Designing a minibinder against very short patch repair endonuclease

A phenylalanine, set beside a tryptophan in a helical stretch, is the landmark of this site on very short patch repair endonuclease, a DNA repair enzyme from a bacterium of the Terrabacteria group. The site also takes in a loop rich in proline and alanine, a second aromatic pair and several arginines.

The target sequence is: MRANRGISRREVLFRRALWRAGVRGYRVQTRLPGRPDITFPALRLVVFVNGCFWHRCPVCQPRLPAANAEFWSAKFRENRRRDEEARANLQAAGWDVVTVWEHEIRPDPSQRALELATMIRSRRLTHSAGTDA

The starting design, a 75-residue minibinder, is: DMTLEEARELAKKKGLEKVLELLEKHGLSEAIKVDVIWLAAYNGADPAIEYFRIEAGVSKEVMKEFEKILEEVEQ

Computed backbone of the complex, before any changes:
């Protein structure tokens, strides 16, 4: 495990797929509320790449561990609180917040990366047109 | 809550027999075995590995063996 603290395999997997899909002009690990994994400053867009187990994906509805249940429940409660606070702060500051869930990118991030790339390309065309007009 | 018997059936269905064998070999509790099998089956290797690192209290060698088996299953 060579990753910096806060960089995960799912984040690396997704960023590489974005790069292959032609997405450029983003920053990583920015100092914004919640420290988004990927930031597009020109679009005021942030992306969180969330582990489904850790962040309690509403689609996966991961099981609560049976072992050491009080520890895990408290850990998940705090993660949820931090996530909600970060989203609220980012939105209040005018950022769009996108969540990419681990189940959407494992084992293959390609489809989700292409979906995000399409969204970014569309916003860039609209943003550029609005700015130039 | 999932029983150990149900976890064994899930392991069979999801190709996690070697994972379960490792857990049994090292005498992990029923709760940890159920948790690991469920996580590996439905949430993938990464959360199962991180859960195991926190809960299992095994040697580095056992931890590496666990990671290797899970990475092989995920392929």
């Amino acid at each position: 495990m060579r990753a910096n603290r806060g960089i995960s395999r799912r984040e690396v997997l997704f960023r590489r797929a974005l790069w292959r899909a032609g997405v450029r002009g983003y920053r990583v690990q920015t100092r914004l509320p919640g420290r988004p994994d990927i930031t597009f400053p020109a679009l005021r867009l942030v992306v969180f790449v969330n582990g489904c187990f850790w962040h309690r994906c509403p689609v996966c509805q991961p099981r609560l561990p049976a072992a050491n249940a009080e520890f895990w429940s408290a850990k998940f409660r705090e993660n949820r609180r931090r996530d909600e606070e970060a989203r609220a702060n980012l939105q209040a500051a005018g950022w769009d917040v996108v969540t990419v869930w681990e189940h959407e990118i494992r084992p293959d991030p390609s489809q989700r990366a292409l979906e995000l790339a399409t969204m970014i390309r569309s916003r860039r065309l609209t943003h550029s047109a609005g700015t130039d007009a | 809550d999932m029983t150990l018997e149900e976890a064994r059936e899930l392991a069979k269905k999801k190709g996690l027999e070697k994972v379960l064998e490792l857990l049994e070999k090292h005498g992990l509790s029923e709760a940890i075995k159920v948790d690991v099998i469920w996580l590996a089956a439905y949430n993938g290797a990464d959360p199962a590995i991180e859960y195991f690192r926190i809960e299992a209290g095994v040697s580095k060698e056992v931890m590496k063996e666990f990671e290797k088996i899970l990475e092989e299953v995920e392929q």

All structures and binding changes described here come from computation, and none was measured at the bench.

At the start, binder helix 3 lies against the target loop from Pro62 to Ala67 and reaches the landmark, Phe53. Helix 4 meets the target's aromatic pairs, Phe53 with Trp54 and Phe71 with Trp72, while helix 5 makes a salt bridge to target Arg106.

The first candidate carries P47T, and predicted binding is greatly improved. In binder helix 4, Pro47 rests on target Phe53, whereas threonine reaches Trp54 as well. Binder Ile54 also gains Trp54, and binder Glu55 picks up target Ala67 while giving up its hydrogen bond to Asn68 and its packing against Trp72. Fuller coverage of Trp54 probably explains the gain. This design becomes the running best.

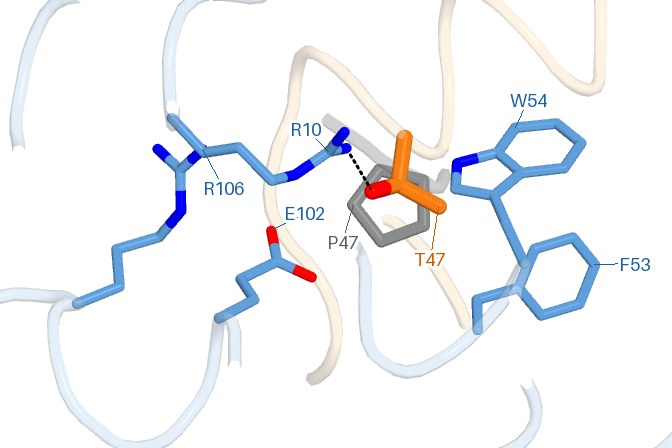
P47T is shown with target Phe53 and Trp54, with the old side chain in gray, the new one in orange and target residues in blue. Throughout, dashed lines are the polar contacts of just the one model drawn; only those that persist from model to model count as bonds in the text.

With D1N+W38F+L39E, predicted binding is much weaker. In the running best, binder Asp1, in a loop, pairs with target Arg63, while on helix 3 Trp38 lies on target Pro62 and Arg63 and Leu39 on Phe53. The candidate has no reliable placement, so its contacts cannot be read. A carboxylate against the Phe53 ring is a plausible liability, though no substitution is isolated.

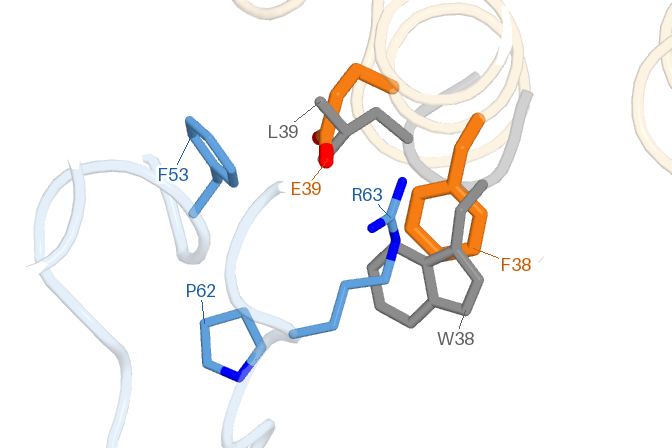
W38F and L39E are shown with target Phe53, Pro62 and Arg63.

For D35N+E55D+E71Q, predicted affinity decreases sharply. Asp35, on binder helix 3, normally pairs with target Arg63 and hydrogen bonds to the backbone of Ala66 and Ala67. Of these polar links, asparagine keeps only the one to Ala67. On helix 4, the shorter Asp55 loses the hydrogen bond to target Trp72 and meets Phe71, while Gln71 on helix 5 settles against target Arg9. The binder shifts, suggesting that the original polar contacts help hold it in register.

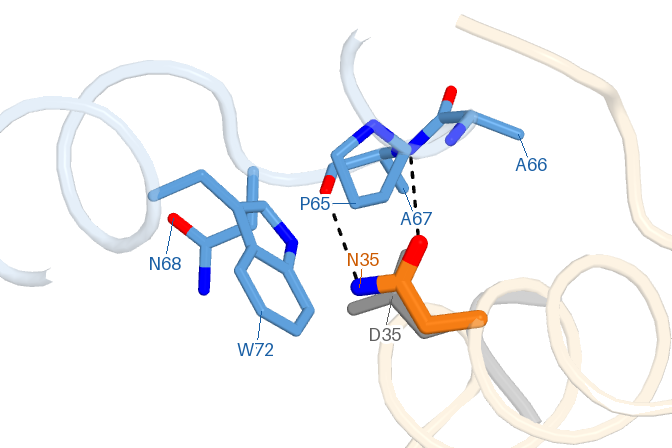
D35N is shown with target Ala66, Ala67 and Trp72, the old binder overlaid on the new pose.

A31E leaves predicted binding essentially unchanged. This helix 3 position touches target Ala66 and Ala67 with either side chain. There seems to be room for glutamate but no partner for its charge, and alanine stays.

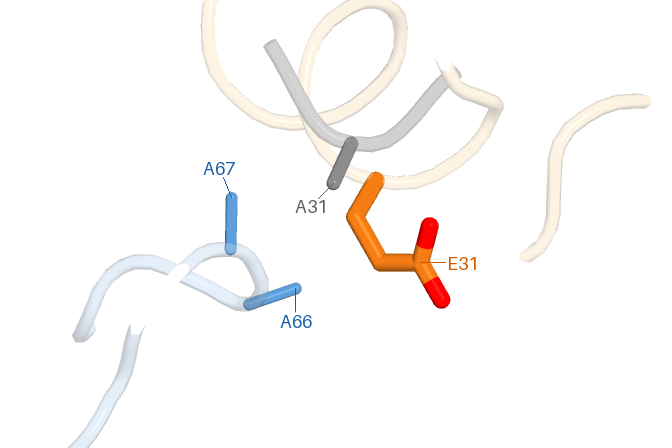
A31E is shown beside target Ala66 and Ala67.

The combination L39E+N43D+E55L strongly reduces predicted binding. In the running best, binder Leu39 covers target Phe53, Asn43 on the same helix grazes target Cys52, Phe53, Pro62 and Glu102, and Glu55 hydrogen bonds to target Trp72. No dependable pose emerges for the candidate. Acids facing a largely nonpolar patch could be responsible, as could a leucine unable to accept the indole's hydrogen bond.

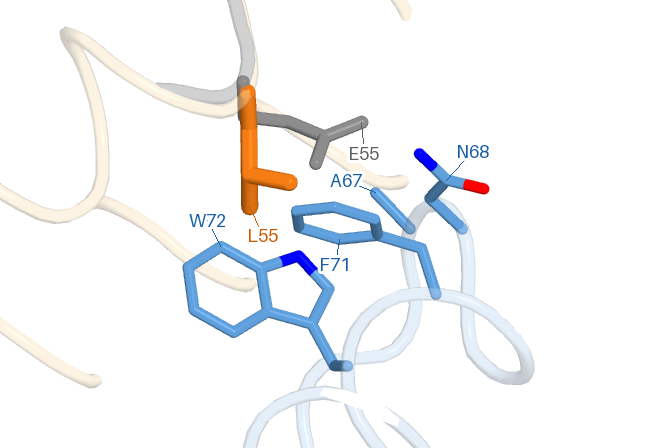
E55L is overlaid on the earlier pose, with target Ala67, Asn68, Phe71 and Trp72.

With E71R, predicted binding is far weaker. Binder Glu71 only brushes target Arg9, and arginine makes no lasting contact, so the position's own contacts explain little. However, binder Asp46 and Glu74 both lose their salt bridges to target Arg106. The charge reversal may upset an acidic surface that complements the target's arginines.

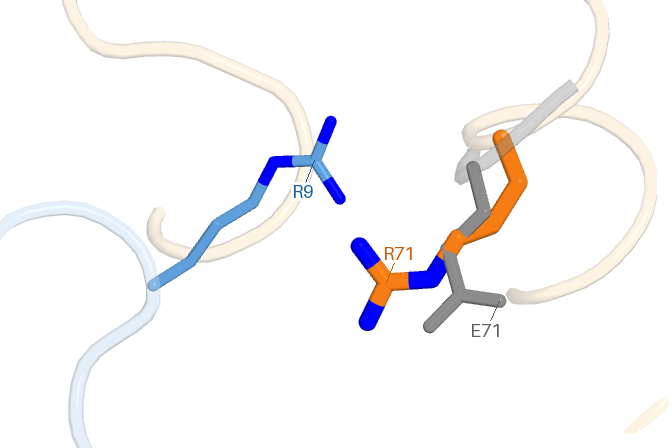
E71R is shown with target Arg9.

Next comes D35E+N43T+E55K, for which predicted affinity decreases steeply. The model cannot place this candidate with confidence. Glutamate retains the charge of binder Asp35 but may be too long for its hydrogen bonds to the target backbone, and lysine cannot replace binder Glu55 as an acceptor for target Trp72. Neither effect can be separated from the change at the lightly engaged binder Asn43.

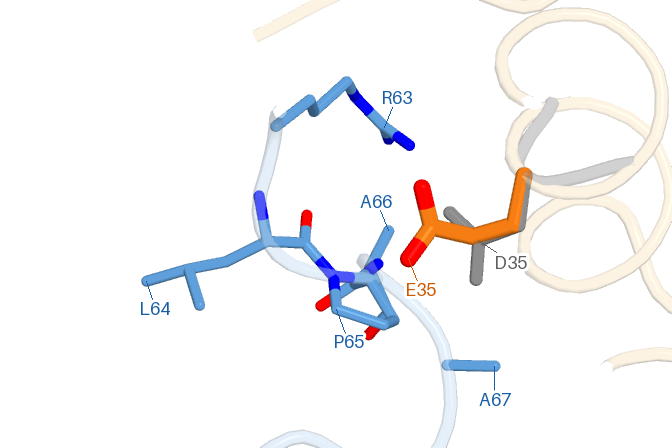
D35E is overlaid on the earlier pose, with the target loop from Arg63 to Ala67.

With L39I+N43F+E55S, predicted binding is stronger. Where asparagine hardly reached the target, binder Phe43 nestles against Cys52, Phe53, Cys60 and Pro62. Binder Ile39 stays on target Phe53, now joined by binder Trp38, and Ser55 preserves the hydrogen bond to target Trp72. Binder Asp35 loses its salt bridge to target Arg63. Filling the nonpolar patch with a ring is an attractive explanation, but the substitutions arrive together. All three are carried into the new running best.

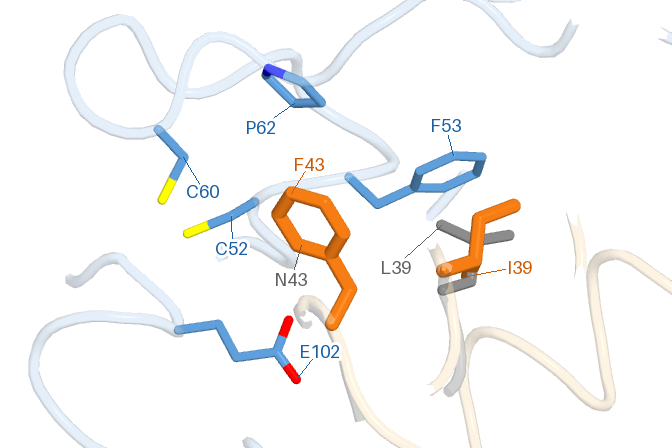
N43F and L39I are shown with target Cys52, Phe53, Cys60 and Pro62.

S55Y reduces predicted binding. Binder Ser55 hydrogen bonds to target Trp72, whereas tyrosine lies against Asn68 instead. Glutamate and serine both make that bond, so a suitably placed oxygen seems to count for more than bulk here.

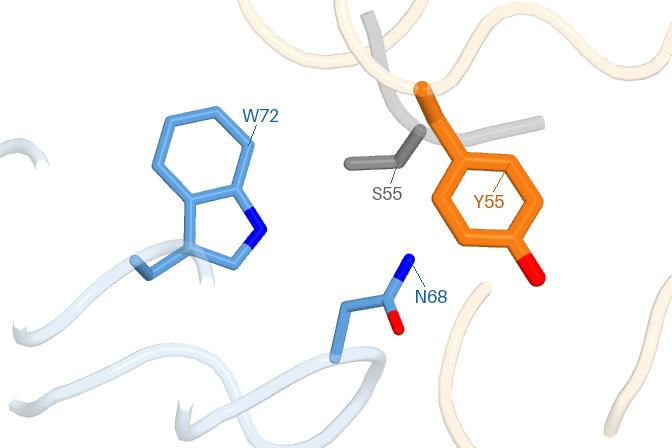
S55Y is shown with target Asn68 and Trp72.

After E50P, predicted binding is about the same. Proline in helix 4 touches target Trp54 as glutamate did, although binder Ile54 loses its contact with that ring. The charge appears dispensable, but the running best keeps Glu50.

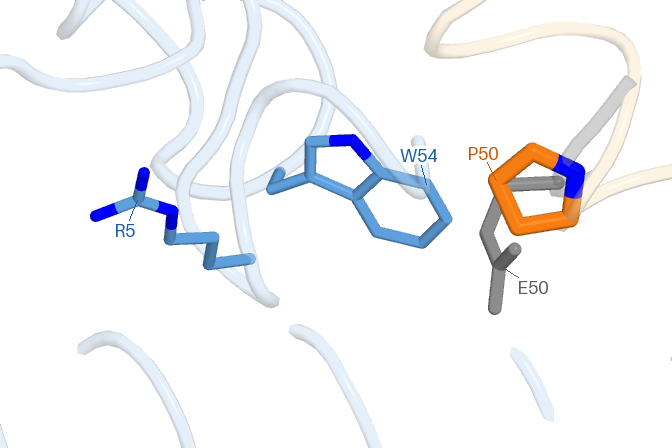
E50P is shown with target Arg5 and Trp54.

A31S makes no appreciable difference to predicted affinity and is not retained. Serine sits against target Ala66 and Ala67 just as alanine and glutamate do, which suggests a permissive position.

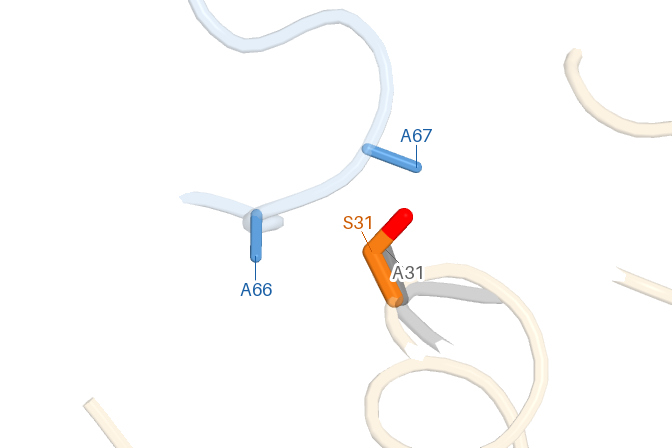
A31S is shown beside target Ala66 and Ala67.

For D46M+Y51Q+E74Q, predicted binding is greatly reduced. In the running best, Tyr51 on binder helix 4 spans target Pro65 and Trp72, Asp46 pairs with target Arg106, and Glu74 pairs with target Arg9 and Arg106. The candidate removes the ring and both charges and has no trustworthy pose. Lost packing, lost electrostatic attraction or both could account for that.

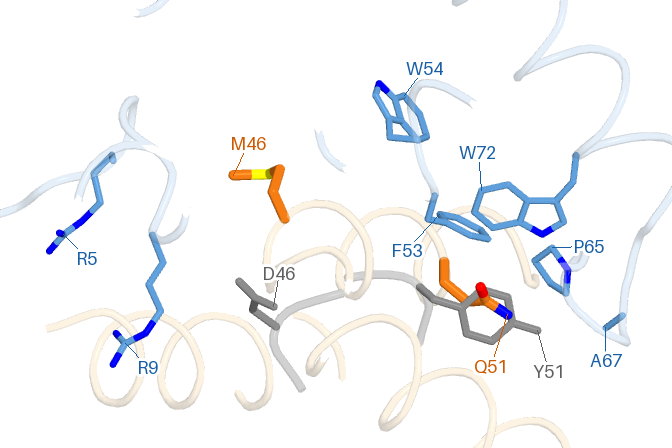
Y51Q and D46M are shown with target Arg9, Phe53, Trp54, Pro65 and Trp72.

D35S+T47A+E50Q gives much weaker predicted binding. Its placement is too uncertain to yield contacts. Serine may fall short of the target backbone that binder Asp35 holds, and alanine offers target Phe53 and Trp54 less surface than Thr47. Binder Glu50, on Trp54, is a less likely culprit given that proline is tolerated there.

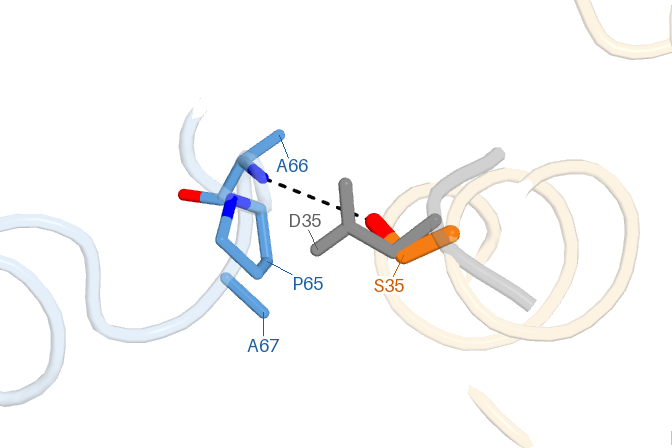
D35S is shown with target Pro65, Ala66 and Ala67.

With W38S, predicted binding is effectively unchanged. Binder Trp38 lies across target Phe53, Arg63 and Pro65, while serine merely skims Arg63. The contacts do not explain why so much packing can go at no clear cost. Tryptophan stays in the running best.

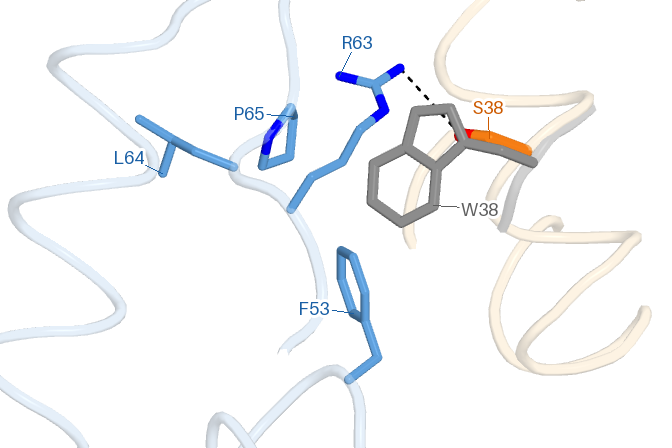
W38S is shown with target Phe53, Arg63, Leu64 and Pro65.

The candidate W38D+F43D+T47A shows a large decrease in predicted affinity. Binder Asp43 keeps target Phe53 but loses Cys52, Cys60 and Pro62, Ala47 loses target Trp54, and Asp38 scarcely reaches target Arg63. Since serine is tolerated at binder position 38, the thinner packing at 43 and 47 is the likelier cause, although added negative charge may contribute.

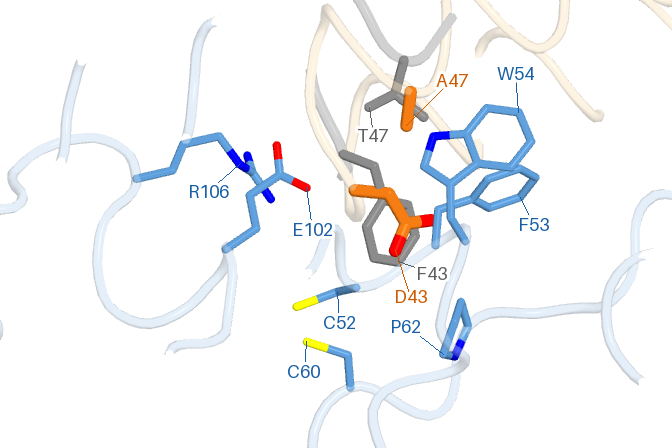
F43D and T47A are shown with target Cys52, Phe53, Trp54, Cys60 and Pro62.

I32L leaves predicted binding much as it was. Either isomer reaches from helix 3 to target Ala67, so the branching seems unimportant, and isoleucine is kept.

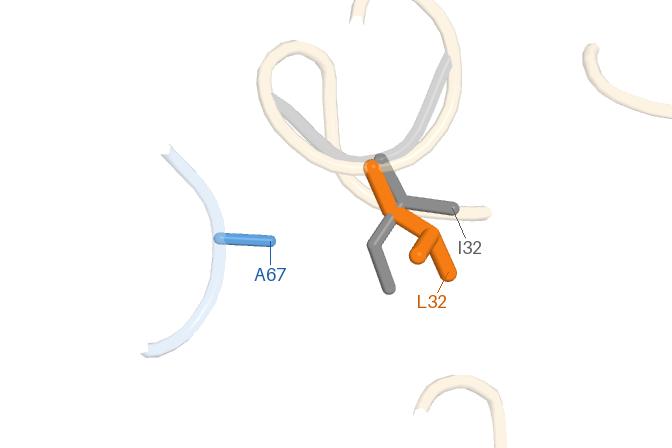
I32L is shown with target Ala67.

With I39M+R53Q+E74D, predicted affinity decreases. Binder Met39 adds target Pro65 to its Phe53 contact, and Gln53, replacing an unengaged arginine on binder helix 4, hydrogen bonds to target Arg5. But the shorter binder Asp74 loses the salt bridges to target Arg9 and Arg106, and Ser55 loses its bond to target Trp72. These losses apparently outweigh the new contacts.

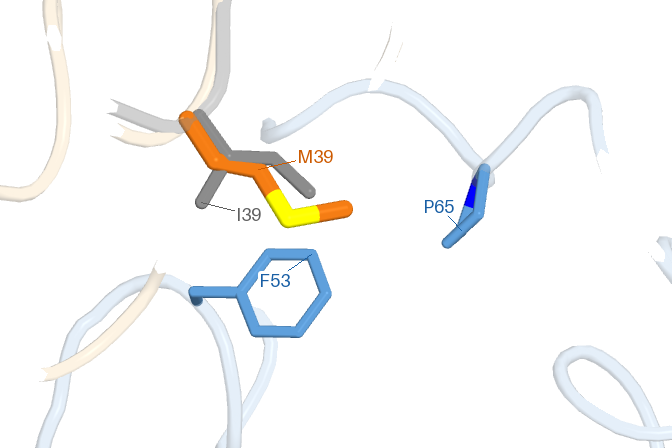
I39M is shown with target Phe53 and Pro65.

For D46S, predicted binding is roughly unchanged. Asp46 on binder helix 4 pairs with target Arg106 but also sits near the like-charged Glu102, whereas serine hydrogen bonds to target Arg9. The lost attraction may be offset by relieved repulsion and the new bond. The substitution is not carried forward.

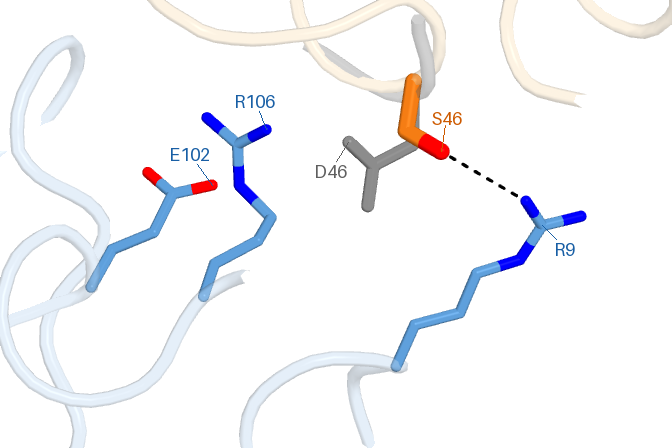
D46S is shown with target Arg9, Glu102 and Arg106.

The best design overall carries L39I+N43F+P47T+E55S, and its predicted binding is much stronger than that of the start, with a confidently modelled interface. Its sequence is: DMTLEEARELAKKKGLEKVLELLEKHGLSEAIKVDVIWIAAYFGADTAIEYFRISAGVSKEVMKEFEKILEEVEQ

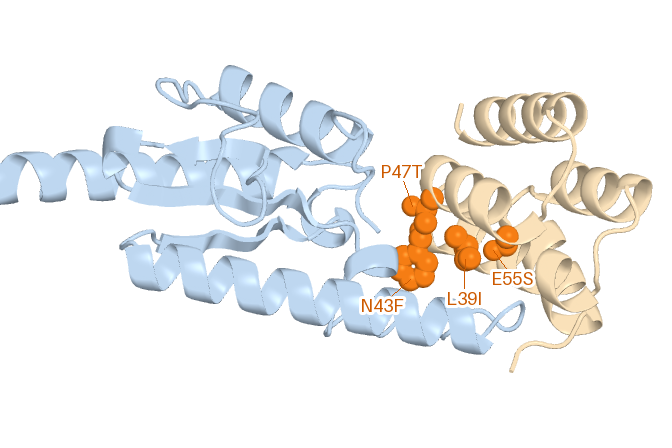
The whole final complex is shown with the target in pale blue, the binder in pale orange and side chains that differ from the start as orange spheres.

The predictions favor a binder that covers target Phe53, Trp54 and the neighboring cysteines and proline with uncharged side chains: threonine at binder position 47, an aliphatic residue at 39 and phenylalanine at 43. Only the threonine's benefit is isolated. Binder Tyr51 and Ile54 extend the packing to target Trp72, though neither is tested alone.

Around this core, the favored polar residues are those with the right reach: aspartate at binder position 35 for the backbone of target Ala66 and Ala67, serine or glutamate at 55 for target Trp72, and glutamate at 74 for target Arg9 and Arg106. The evidence for 35 and 74 comes from combined substitutions. Binder positions 31, 32, 38, 46 and 50 tolerate the single changes tried. The predictions argue against arginine at 71 and tyrosine at 55 and, less directly, against acids at 39 or 43 and against changing the length or charge of the acids at 35 and 74.